A tyrosine is the only aromatic side chain in this mostly helical site, where it sits among alanines, leucines and several charged residues. The target was a DUF1476 domain-containing protein from Methylobacterium, and the binder was a 124-residue nanobody. All structures and binding changes below were computed, and none was observed experimentally.

Target sequence: MLKAFEERERAAELLFVRGEEMRFAAHCYAVRSLAAYAMRKLGVDGQTSEAYARALIATLIEGVADDEALITRVQADLAANGVDVPLAELRIELMRSTAQTAGAAGLMSAELNQSSRSQPVV

Starting nanobody: QVQLVESGGGLVQAGGSLRLSCAASERTFRHLAMGWFRQAPGKEREFVAAIDPLGDLTDYADSVKGRFTISRDNNKNTISLQMNSLKPEDTAVYYCAAARSLLGIRAEKNYDHWGQGTQVTVSS

The predicted pose of the binder on its target:
């Protein structure tokens, strides 16, 4: 009884952690897509684009930035390089990337749930 | 507000080495690209080196490439410039600067905060 309770509690903790990891990963992918979008406007090489994306994601990981802070920073970085992009355009691009990533994350969750439900038939 | 303090300047013979250090006063240092600039008497301030917030990407002026190395320690809120094989033309006041962006760009207009500078003099 005690052992079965501990296993059930451990399983619930793993599912919660997995869900949070997937949501965070999806958000990071959306932010990475925004970074790539911005860096294409500058015409920088792949190394520079990847370094920018990593730096932008780092501000998210440290809890410094919400989405408005992120797009504002991207706008400023583009302006510093002589490219003016309206904040609304960057907001739309982040929203588009978030929707695409959320769709992919939802599909992965459905596949995992489907796999889990298939097992109990045995 | 970020405050930047340079140290490590001095007099050195040609061919010698110096290590410059720049201490930042705030934890936000970790989110800033950083750079070193220099100004010789009667000349405009020029780009020397830049480093991105994570230390993954560095950039150098052609005149110092292969001789100078920029690095950062985000736990100590410092950046450093290791200067090897120094030449008389490296004589200048060296400034540490913090960018307003995540990109370590060469244009000084993109750096919002500047140190007071440290003198480097290379004798022939």
């Amino acid at each position: 009884m005690l052992k079965a309770f501990e296993e059930r509690e451990r399983a619930a903790e793993l599912l919660f952690v997995r869900g949070e990891e997937m949501r965070f990963a999806a958000h990071c992918y959306a932010v990475r897509s925004l970074a790539a979008y911005a860096m294409r406007k500058l015409g920088v090489d792949g190394q520079t684009s990847e370094a920018y994306a990593r730096a932008l994601i780092a501000t998210l990981i440290e809890g410094v930035a919400d989405d408005e802070a992120l797009i504002t920073r991207v706008q400023a970085d583009l302006a510093a390089n002589g490219v003016d992009v309206p904040l609304a355009e960057l907001r739309i691009e982040l929203m588009r990337s978030t929707a695409q990533t959320a769709g992919a994350a939802g599909l992965m969750s459905a596949e995992l749930n489907q796999s889990s439900r298939s097992q109990p038939v045995v | 507000q970020v405050q930047l303090v340079e140290s490590g300047g001095g007099l050195v013979q040609a061919g010698g080495s110096l290590r410059l250090s720049c201490a930042a006063s705030e934890r936000t240092f970790r989110h800033l690209a950083m750079g070193w600039f220099r100004q010789a008497p009667g000349k405009e301030r020029e780009f020397v080196a830049a480093i991105d917030p994570l230390g993954d990407l560095t950039d150098y002026a052609d005149s110092v490439k292969g001789r100078f190395t920029i690095s950062r320690d985000n736990n100590k809120n410092t950046i450093s410039l290791q200067m090897n094989s120094l030449k008389p033309e490296d004589t200048a006041v060296y400034y540490c600067a913090a960018a307003r962006s995540l990109l370590g760009i060469r244009a000084e207009k993109n750096y919002d905060h500047w140190g007071q500078g440290t003198q480097v003099t290379v004798s022939s």

Numbering runs sequentially along each chain, without an antibody scheme. Every swap was made in the nanobody, starting from the best design so far.

## Variant 1: positions 31 and 105

The swaps were histidine 31 to valine in CDR1 and isoleucine 105 to valine in CDR3. His31 lay against target Thr59, Glu62 and Val64 and hydrogen-bonded to Glu62, while Ile105 grazed target Ala80 and Asn81.

The variant underperformed in silico and could not be placed reliably. Valine is shorter than histidine and has no side-chain hydrogen-bond donor, which may have mattered beside the glutamate.

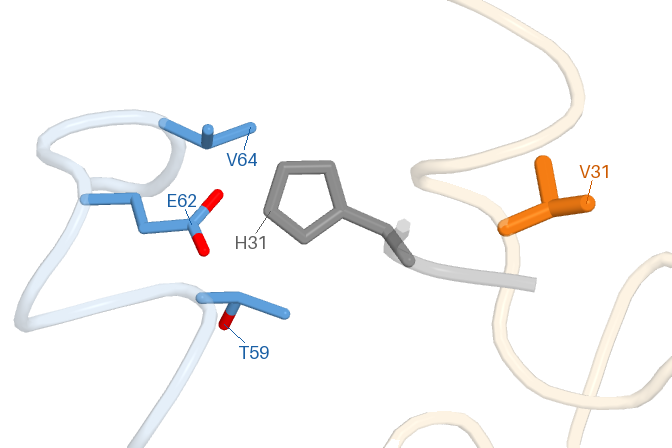
Histidine 31 to valine, overlaid on the earlier pose near Thr59, Glu62 and Val64, with old side chain gray, new orange and target blue. Here and below, any dashes link polar atoms that lie close in one sampled model; the description keeps to bonds found in a majority of the models.

## Variant 2: positions 54, 100 and 101

This combined leucine 54 to glutamate, arginine 100 to lysine and serine 101 to alanine. Leu54, in CDR2, covered target Arg54, Ala55 and Ala58. In CDR3, Arg100 brushed target Asp77 and Ser101 rested against it.

The predicted effect was negative, and the binding position became uncertain. Glutamate might have paired with the target arginine, but plausibly suited the neighboring alanines poorly.

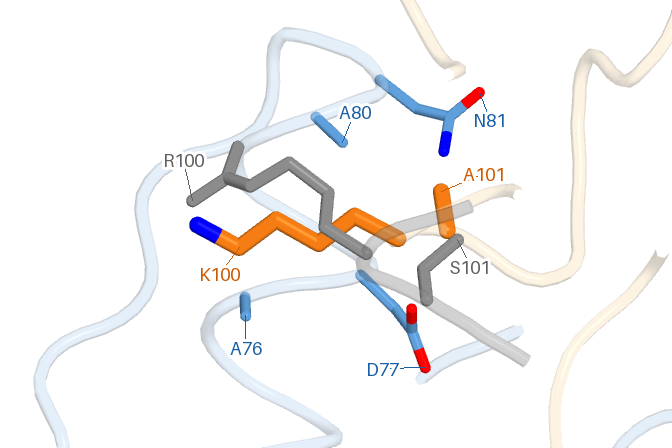
Serine 101 to alanine and arginine 100 to lysine, with target Ala76, Asp77, Ala80 and Asn81.

## Variant 3: positions 103 and 105

Leucine 103 to asparagine came with isoleucine 105 to leucine. Leu103, in CDR3, sat against target Met39 and Tyr52, whereas Ile105 only skimmed Ala80 and Asn81.

This variant was predicted to bind worse, with no dependable pose. The likelier cause was putting a polar amide against a greasy methionine and an aromatic ring.

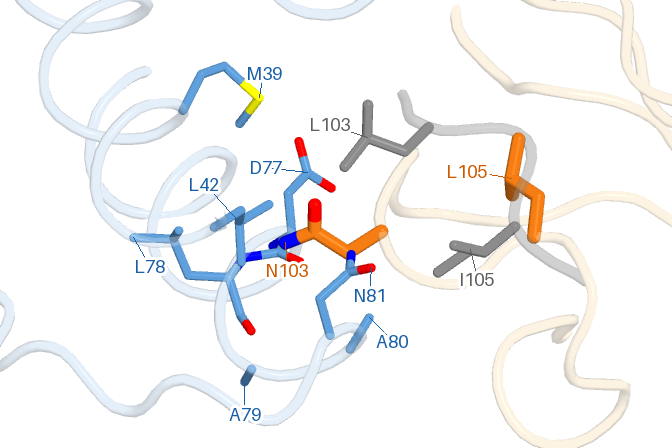
Leucine 103 to asparagine and isoleucine 105 to leucine, overlaid on the earlier pose near target Met39, Leu42, Asp77 and Asn81.

## Variant 4: positions 54, 101 and 102

The swaps were leucine 54 to lysine, serine 101 to isoleucine and leucine 102 to valine. Leu54 contacted target Arg54, Ala55 and Ala58, and Ser101 met Asp77. Leu102 nestled among target Tyr52, Ala55, Leu56 and Arg73, its backbone hydrogen-bonding to Asp77.

The combination underperformed in silico, leaving the pose unresolved. Lysine may have been repelled by the target arginine, and valine may have underfilled the space at 102.

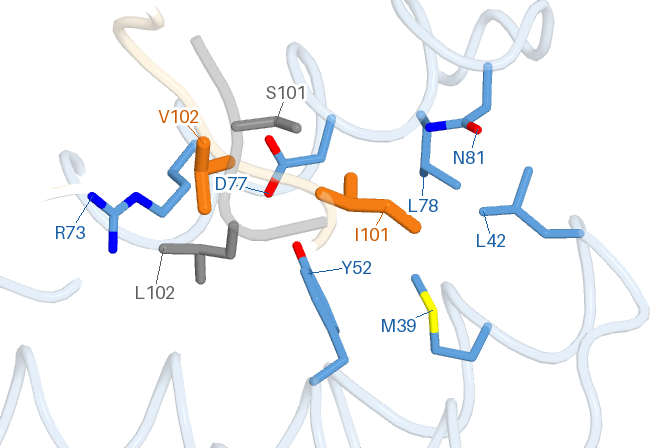
Leucine 102 to valine and serine 101 to isoleucine, near target Tyr52, Arg73 and Asp77.

## Variant 5: positions 105 and 110

Isoleucine 105 to valine returned, now with asparagine 110 to aspartate, also in CDR3. Ile105 grazed target Ala80 and Asn81, while Asn110 touched Ala80 and hydrogen-bonded to its backbone.

The predicted effect was positive, and both swaps were carried forward. Val105 had no lasting target contact, and Asp110 only brushed Ala80. Elsewhere, binder Arg30 gained a salt bridge with target Glu62. That may have helped, but the thinner contacts at the swapped positions did not explain the gain.

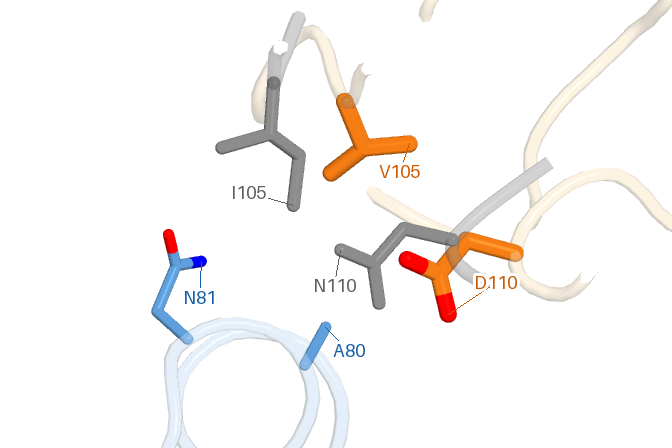
Asparagine 110 to aspartate and isoleucine 105 to valine, with target Ala80 and Asn81.

## Variant 6: positions 56 and 100

This paired aspartate 56 to threonine with arginine 100 to threonine. Asp56, in CDR2, formed a salt bridge with target Arg54, and the backbone of Arg100 now hydrogen-bonded to target Arg73.

Predicted binding was worse, and no trustworthy pose emerged. Neutral threonine cannot replace the charge pairing at 56, a reasonable suspect, though the swap at 100 could have contributed.

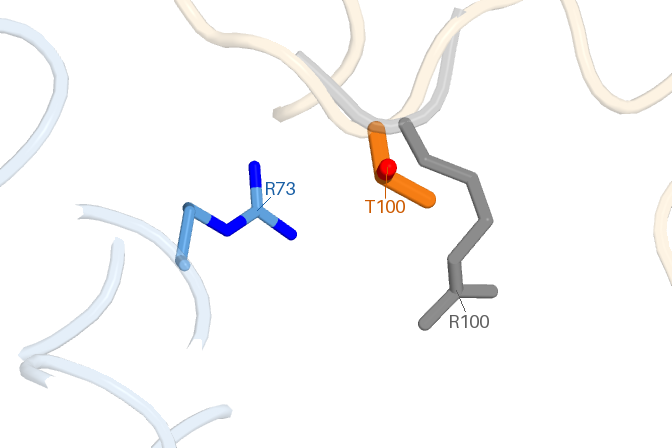
Arginine 100 to threonine, beside target Arg73.

## Variant 7: positions 29 and 31

Both swaps fell in CDR1: phenylalanine 29 to isoleucine and histidine 31 to phenylalanine. Phe29 made no persistent target contact, and His31 lay against target Thr59, Glu62 and Val64.

The pair underperformed in silico. Ile29 stayed off the target, while Phe31 kept the histidine's neighbors and added Ala58. A nonpolar ring may have been a poorer partner for Glu62, despite touching more of the target.

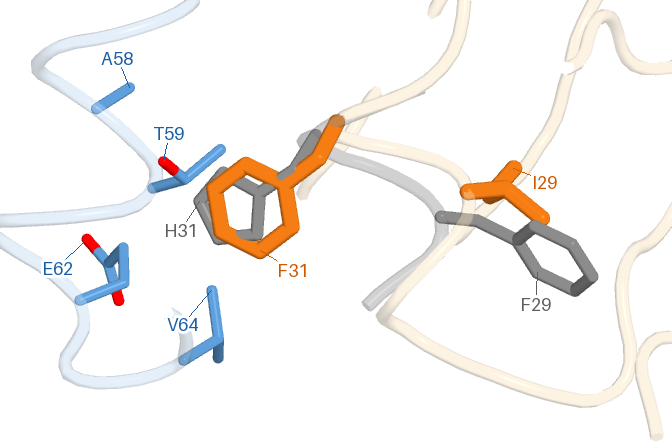
Histidine 31 to phenylalanine and phenylalanine 29 to isoleucine, with target Ala58, Thr59, Glu62 and Val64.

## Variant 8: positions 31, 32 and 105

Histidine 31 to phenylalanine was joined by leucine 32 to tyrosine and valine 105 to isoleucine. His31 met target Thr59, Glu62 and Val64, Leu32 skimmed Arg73, and Val105 had no regular partner.

Again the predicted effect was negative. Phe31 added target Ala58 as before, neither Tyr32 nor Ile105 engaged the target steadily, and binder Pro53 lost contact with target Ala55. The repeat cast suspicion on Phe31 without isolating it.

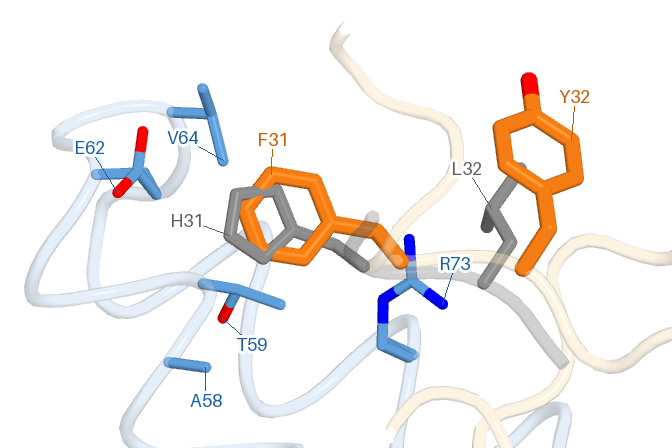
Histidine 31 to phenylalanine and leucine 32 to tyrosine, with target Ala58, Thr59, Glu62, Val64 and Arg73.

## Variant 9: positions 31 and 57

Here histidine 31 to tyrosine accompanied leucine 57 to aspartate. His31 rested on target Thr59, Glu62 and Val64, while Leu57, in CDR2, lay along target Gln47, Thr48 and Ala51.

The variant was predicted to bind far worse and had no reliable placement. Aspartate probably paid a price for shedding water against that uncharged patch, and tyrosine may have been too bulky at 31.

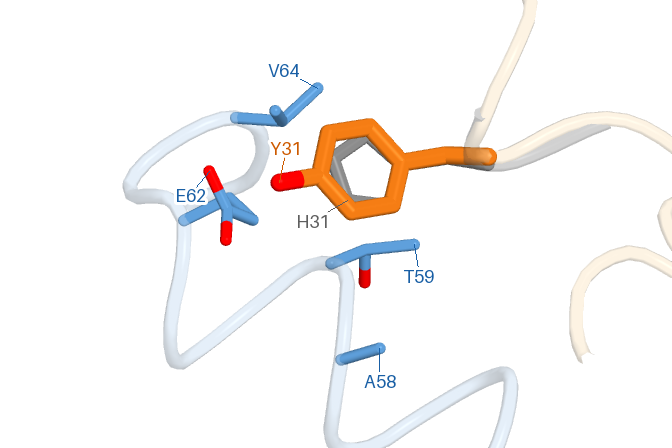
Histidine 31 to tyrosine, overlaid on the earlier pose near target Ala58, Thr59, Glu62 and Val64.

## Variant 10: positions 31 and 102

The swaps were histidine 31 to aspartate and leucine 102 to isoleucine. His31 touched target Thr59, Glu62 and Val64. Leu102 sat among Tyr52, Ala55, Leu56 and Arg73, with a backbone bond to Asp77.

This one underperformed in silico. Ile102 preserved the leucine's contacts, but Asp31 retained only Thr59 while gaining a backbone bond to target Arg73. Binder Val105 reached target Ala80. Lost were the Arg30 salt bridge to target Glu62, the Leu57 contact with target Gln47 and the Arg100 backbone bond to target Arg73. Repulsion between Asp31 and Glu62 would fit the retreat of CDR1 from that glutamate.

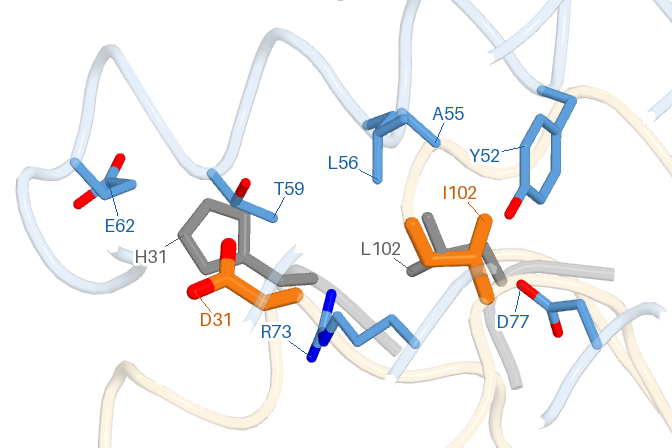
Leucine 102 to isoleucine and histidine 31 to aspartate, with target Tyr52, Ala55, Leu56, Thr59, Glu62, Arg73 and Asp77.

## Variant 11: positions 100 and 101

Arginine 100 to glutamate was paired with serine 101 to leucine. Arg100 bonded through its backbone to target Arg73, and Ser101 touched and hydrogen-bonded to target Asp77.

The variant outperformed the best design so far by a wide margin in silico, and both swaps were kept. Leu101 spread across target Ala76, Asp77 and Ala80, while Glu100 only grazed Arg73. Binder His31 and Leu103 gained backbone bonds to target Arg73 and Asp77 respectively, and binder Asp56 reached target Ala51. Covering the alanines and removing a positive charge near Arg73 could both have helped, but their shares could not be separated.

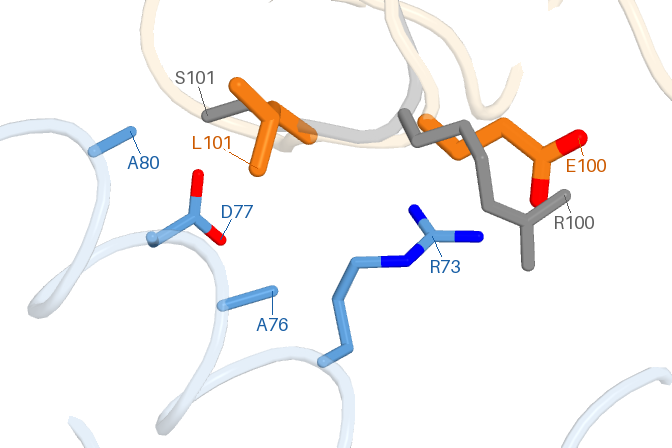
Serine 101 to leucine and arginine 100 to glutamate, with target Arg73, Ala76, Asp77 and Ala80.

## Variant 12: positions 54 and 102

This combined leucine 54 to isoleucine with leucine 102 to aspartate. Leu54 covered target Arg54, Ala55 and Ala58. Leu102 lay among Tyr52, Ala55, Leu56 and Arg73, its backbone bonded to Asp77.

The predicted effect was strongly negative, with no settled pose. The swap at 54 was chemically mild, so the likelier problem was a negative charge in largely hydrophobic surroundings, close to target Asp77.

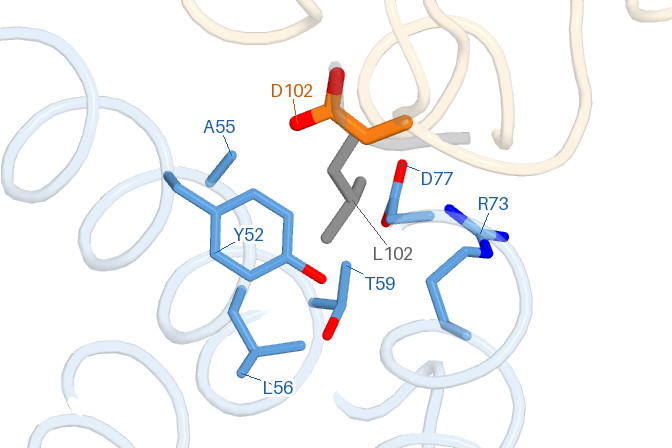
Leucine 102 to aspartate, overlaid on the earlier pose near target Tyr52, Ala55, Leu56, Arg73 and Asp77.

## Variant 13: positions 29, 104 and 107

The swaps were phenylalanine 29 to valine in CDR1, plus glycine 104 to isoleucine and alanine 107 to serine in CDR3. None of the old residues touched the target consistently.

The variant was predicted to bind better, and all three swaps were retained. The new residues also stayed off the target. However, binder Glu100 gained a salt bridge and a backbone bond with target Arg73, and Leu103 settled against target Asp77, while Arg30 lost its packing against target Glu62. An indirect effect on loop shape was plausible, though no single swap could be credited.

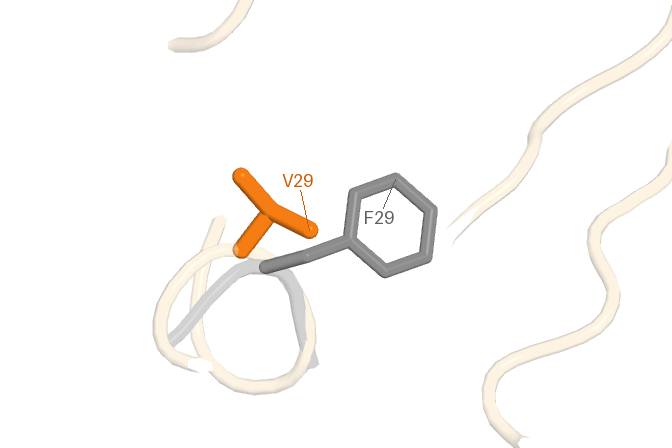
Phenylalanine 29 to valine, with no target residue close enough to draw.

## Variant 14: positions 33, 101 and 102

Alanine 33 to threonine came with leucine 101 to proline and leucine 102 to glycine. Ala33, in CDR1, had no stable target contact. Leu101 covered target Ala76, Asp77 and Ala80, and Leu102 met Tyr52, Ala55, Leu56 and Arg73 while bonding to Asp77.

It underperformed badly in silico and could not be positioned with confidence. Removing both leucines probably stripped away much of the hydrophobic contact, and proline and glycine may also have distorted the loop.

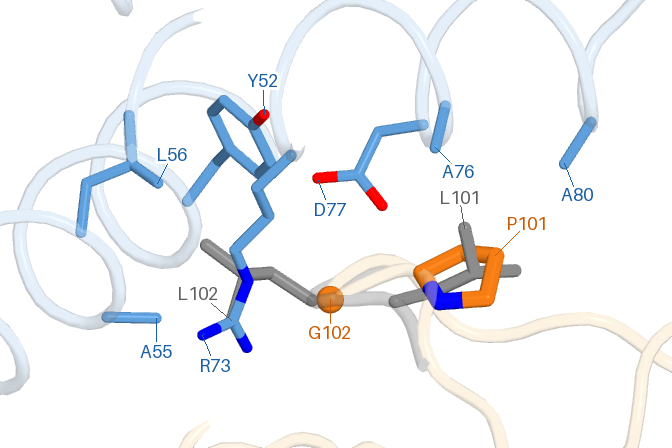
Leucine 102 to glycine and leucine 101 to proline, with target Tyr52, Ala55, Leu56, Arg73, Ala76, Asp77 and Ala80.

## Variant 15: positions 54 and 103

The swaps were leucine 54 to aspartate and leucine 103 to tyrosine. Leu54 rested on target Arg54 and Ala55. Leu103 touched target Met39, Tyr52 and Asp77, with a backbone bond to the last.

Predicted binding was far worse. Tyr103 kept those contacts and added target Thr48 and Asn81, but Asp54 only skimmed Ala51, Arg54 and Ala55. The pose shifted, binder His31 lost its backbone bond to target Arg73, and Leu57 left target Gln47. The larger ring may have displaced the nanobody, or losing Leu54 may have loosened CDR2.

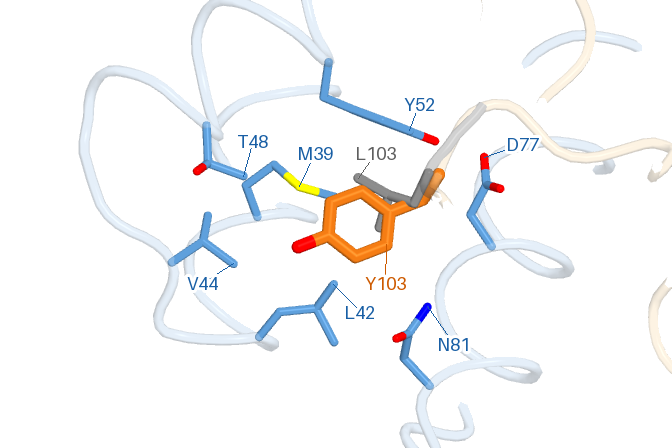
Leucine 103 to tyrosine, with target Met39, Leu42, Val44, Thr48, Tyr52, Asp77 and Asn81.

## The resulting design

Variant 13 was the best overall, with a confidently modelled interface and far better predicted binding than the start. It carried Val29, Glu100, Leu101, Ile104, Val105, Ser107 and Asp110 as its changes.

Final nanobody: QVQLVESGGGLVQAGGSLRLSCAASERTVRHLAMGWFRQAPGKEREFVAAIDPLGDLTDYADSVKGRFTISRDNNKNTISLQMNSLKPEDTAVYYCAAAELLLIVRSEKDYDHWGQGTQVTVSS

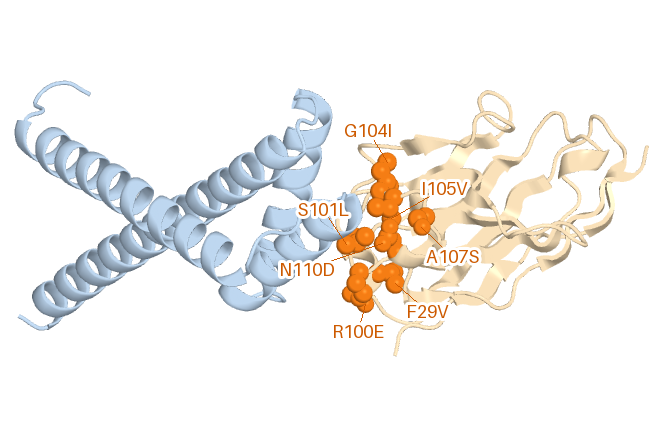
The final complex, with target pale blue, binder pale orange and side chains that differ from the start as orange spheres.

The predictions favored a run of leucines in CDR3: Leu101 over target Ala76 and Ala80, Leu102 among Tyr52, Ala55 and Leu56, and Leu103 against Met39 and Tyr52. The backbones of the latter two bonded to target Asp77. In CDR2, they favored keeping Leu54 and Leu57 against the helical surface around target Ala55 and Ala51.

Around those hydrophobic contacts, the preferred design matched charges, with binder Asp56 opposite target Arg54, Glu100 opposite Arg73 and Arg30 opposite Glu62. His31 also hydrogen-bonded to Glu62, and every variant replacing it was predicted to bind worse.

Since swaps always came in groups, these preferences remained inferences. On that footing, the predictions argued against charged or polar replacements for the leucines at 54, 57, 102 and 103, against shrinking Leu102, and against larger aromatics at 31 or 103, even where they added contacts.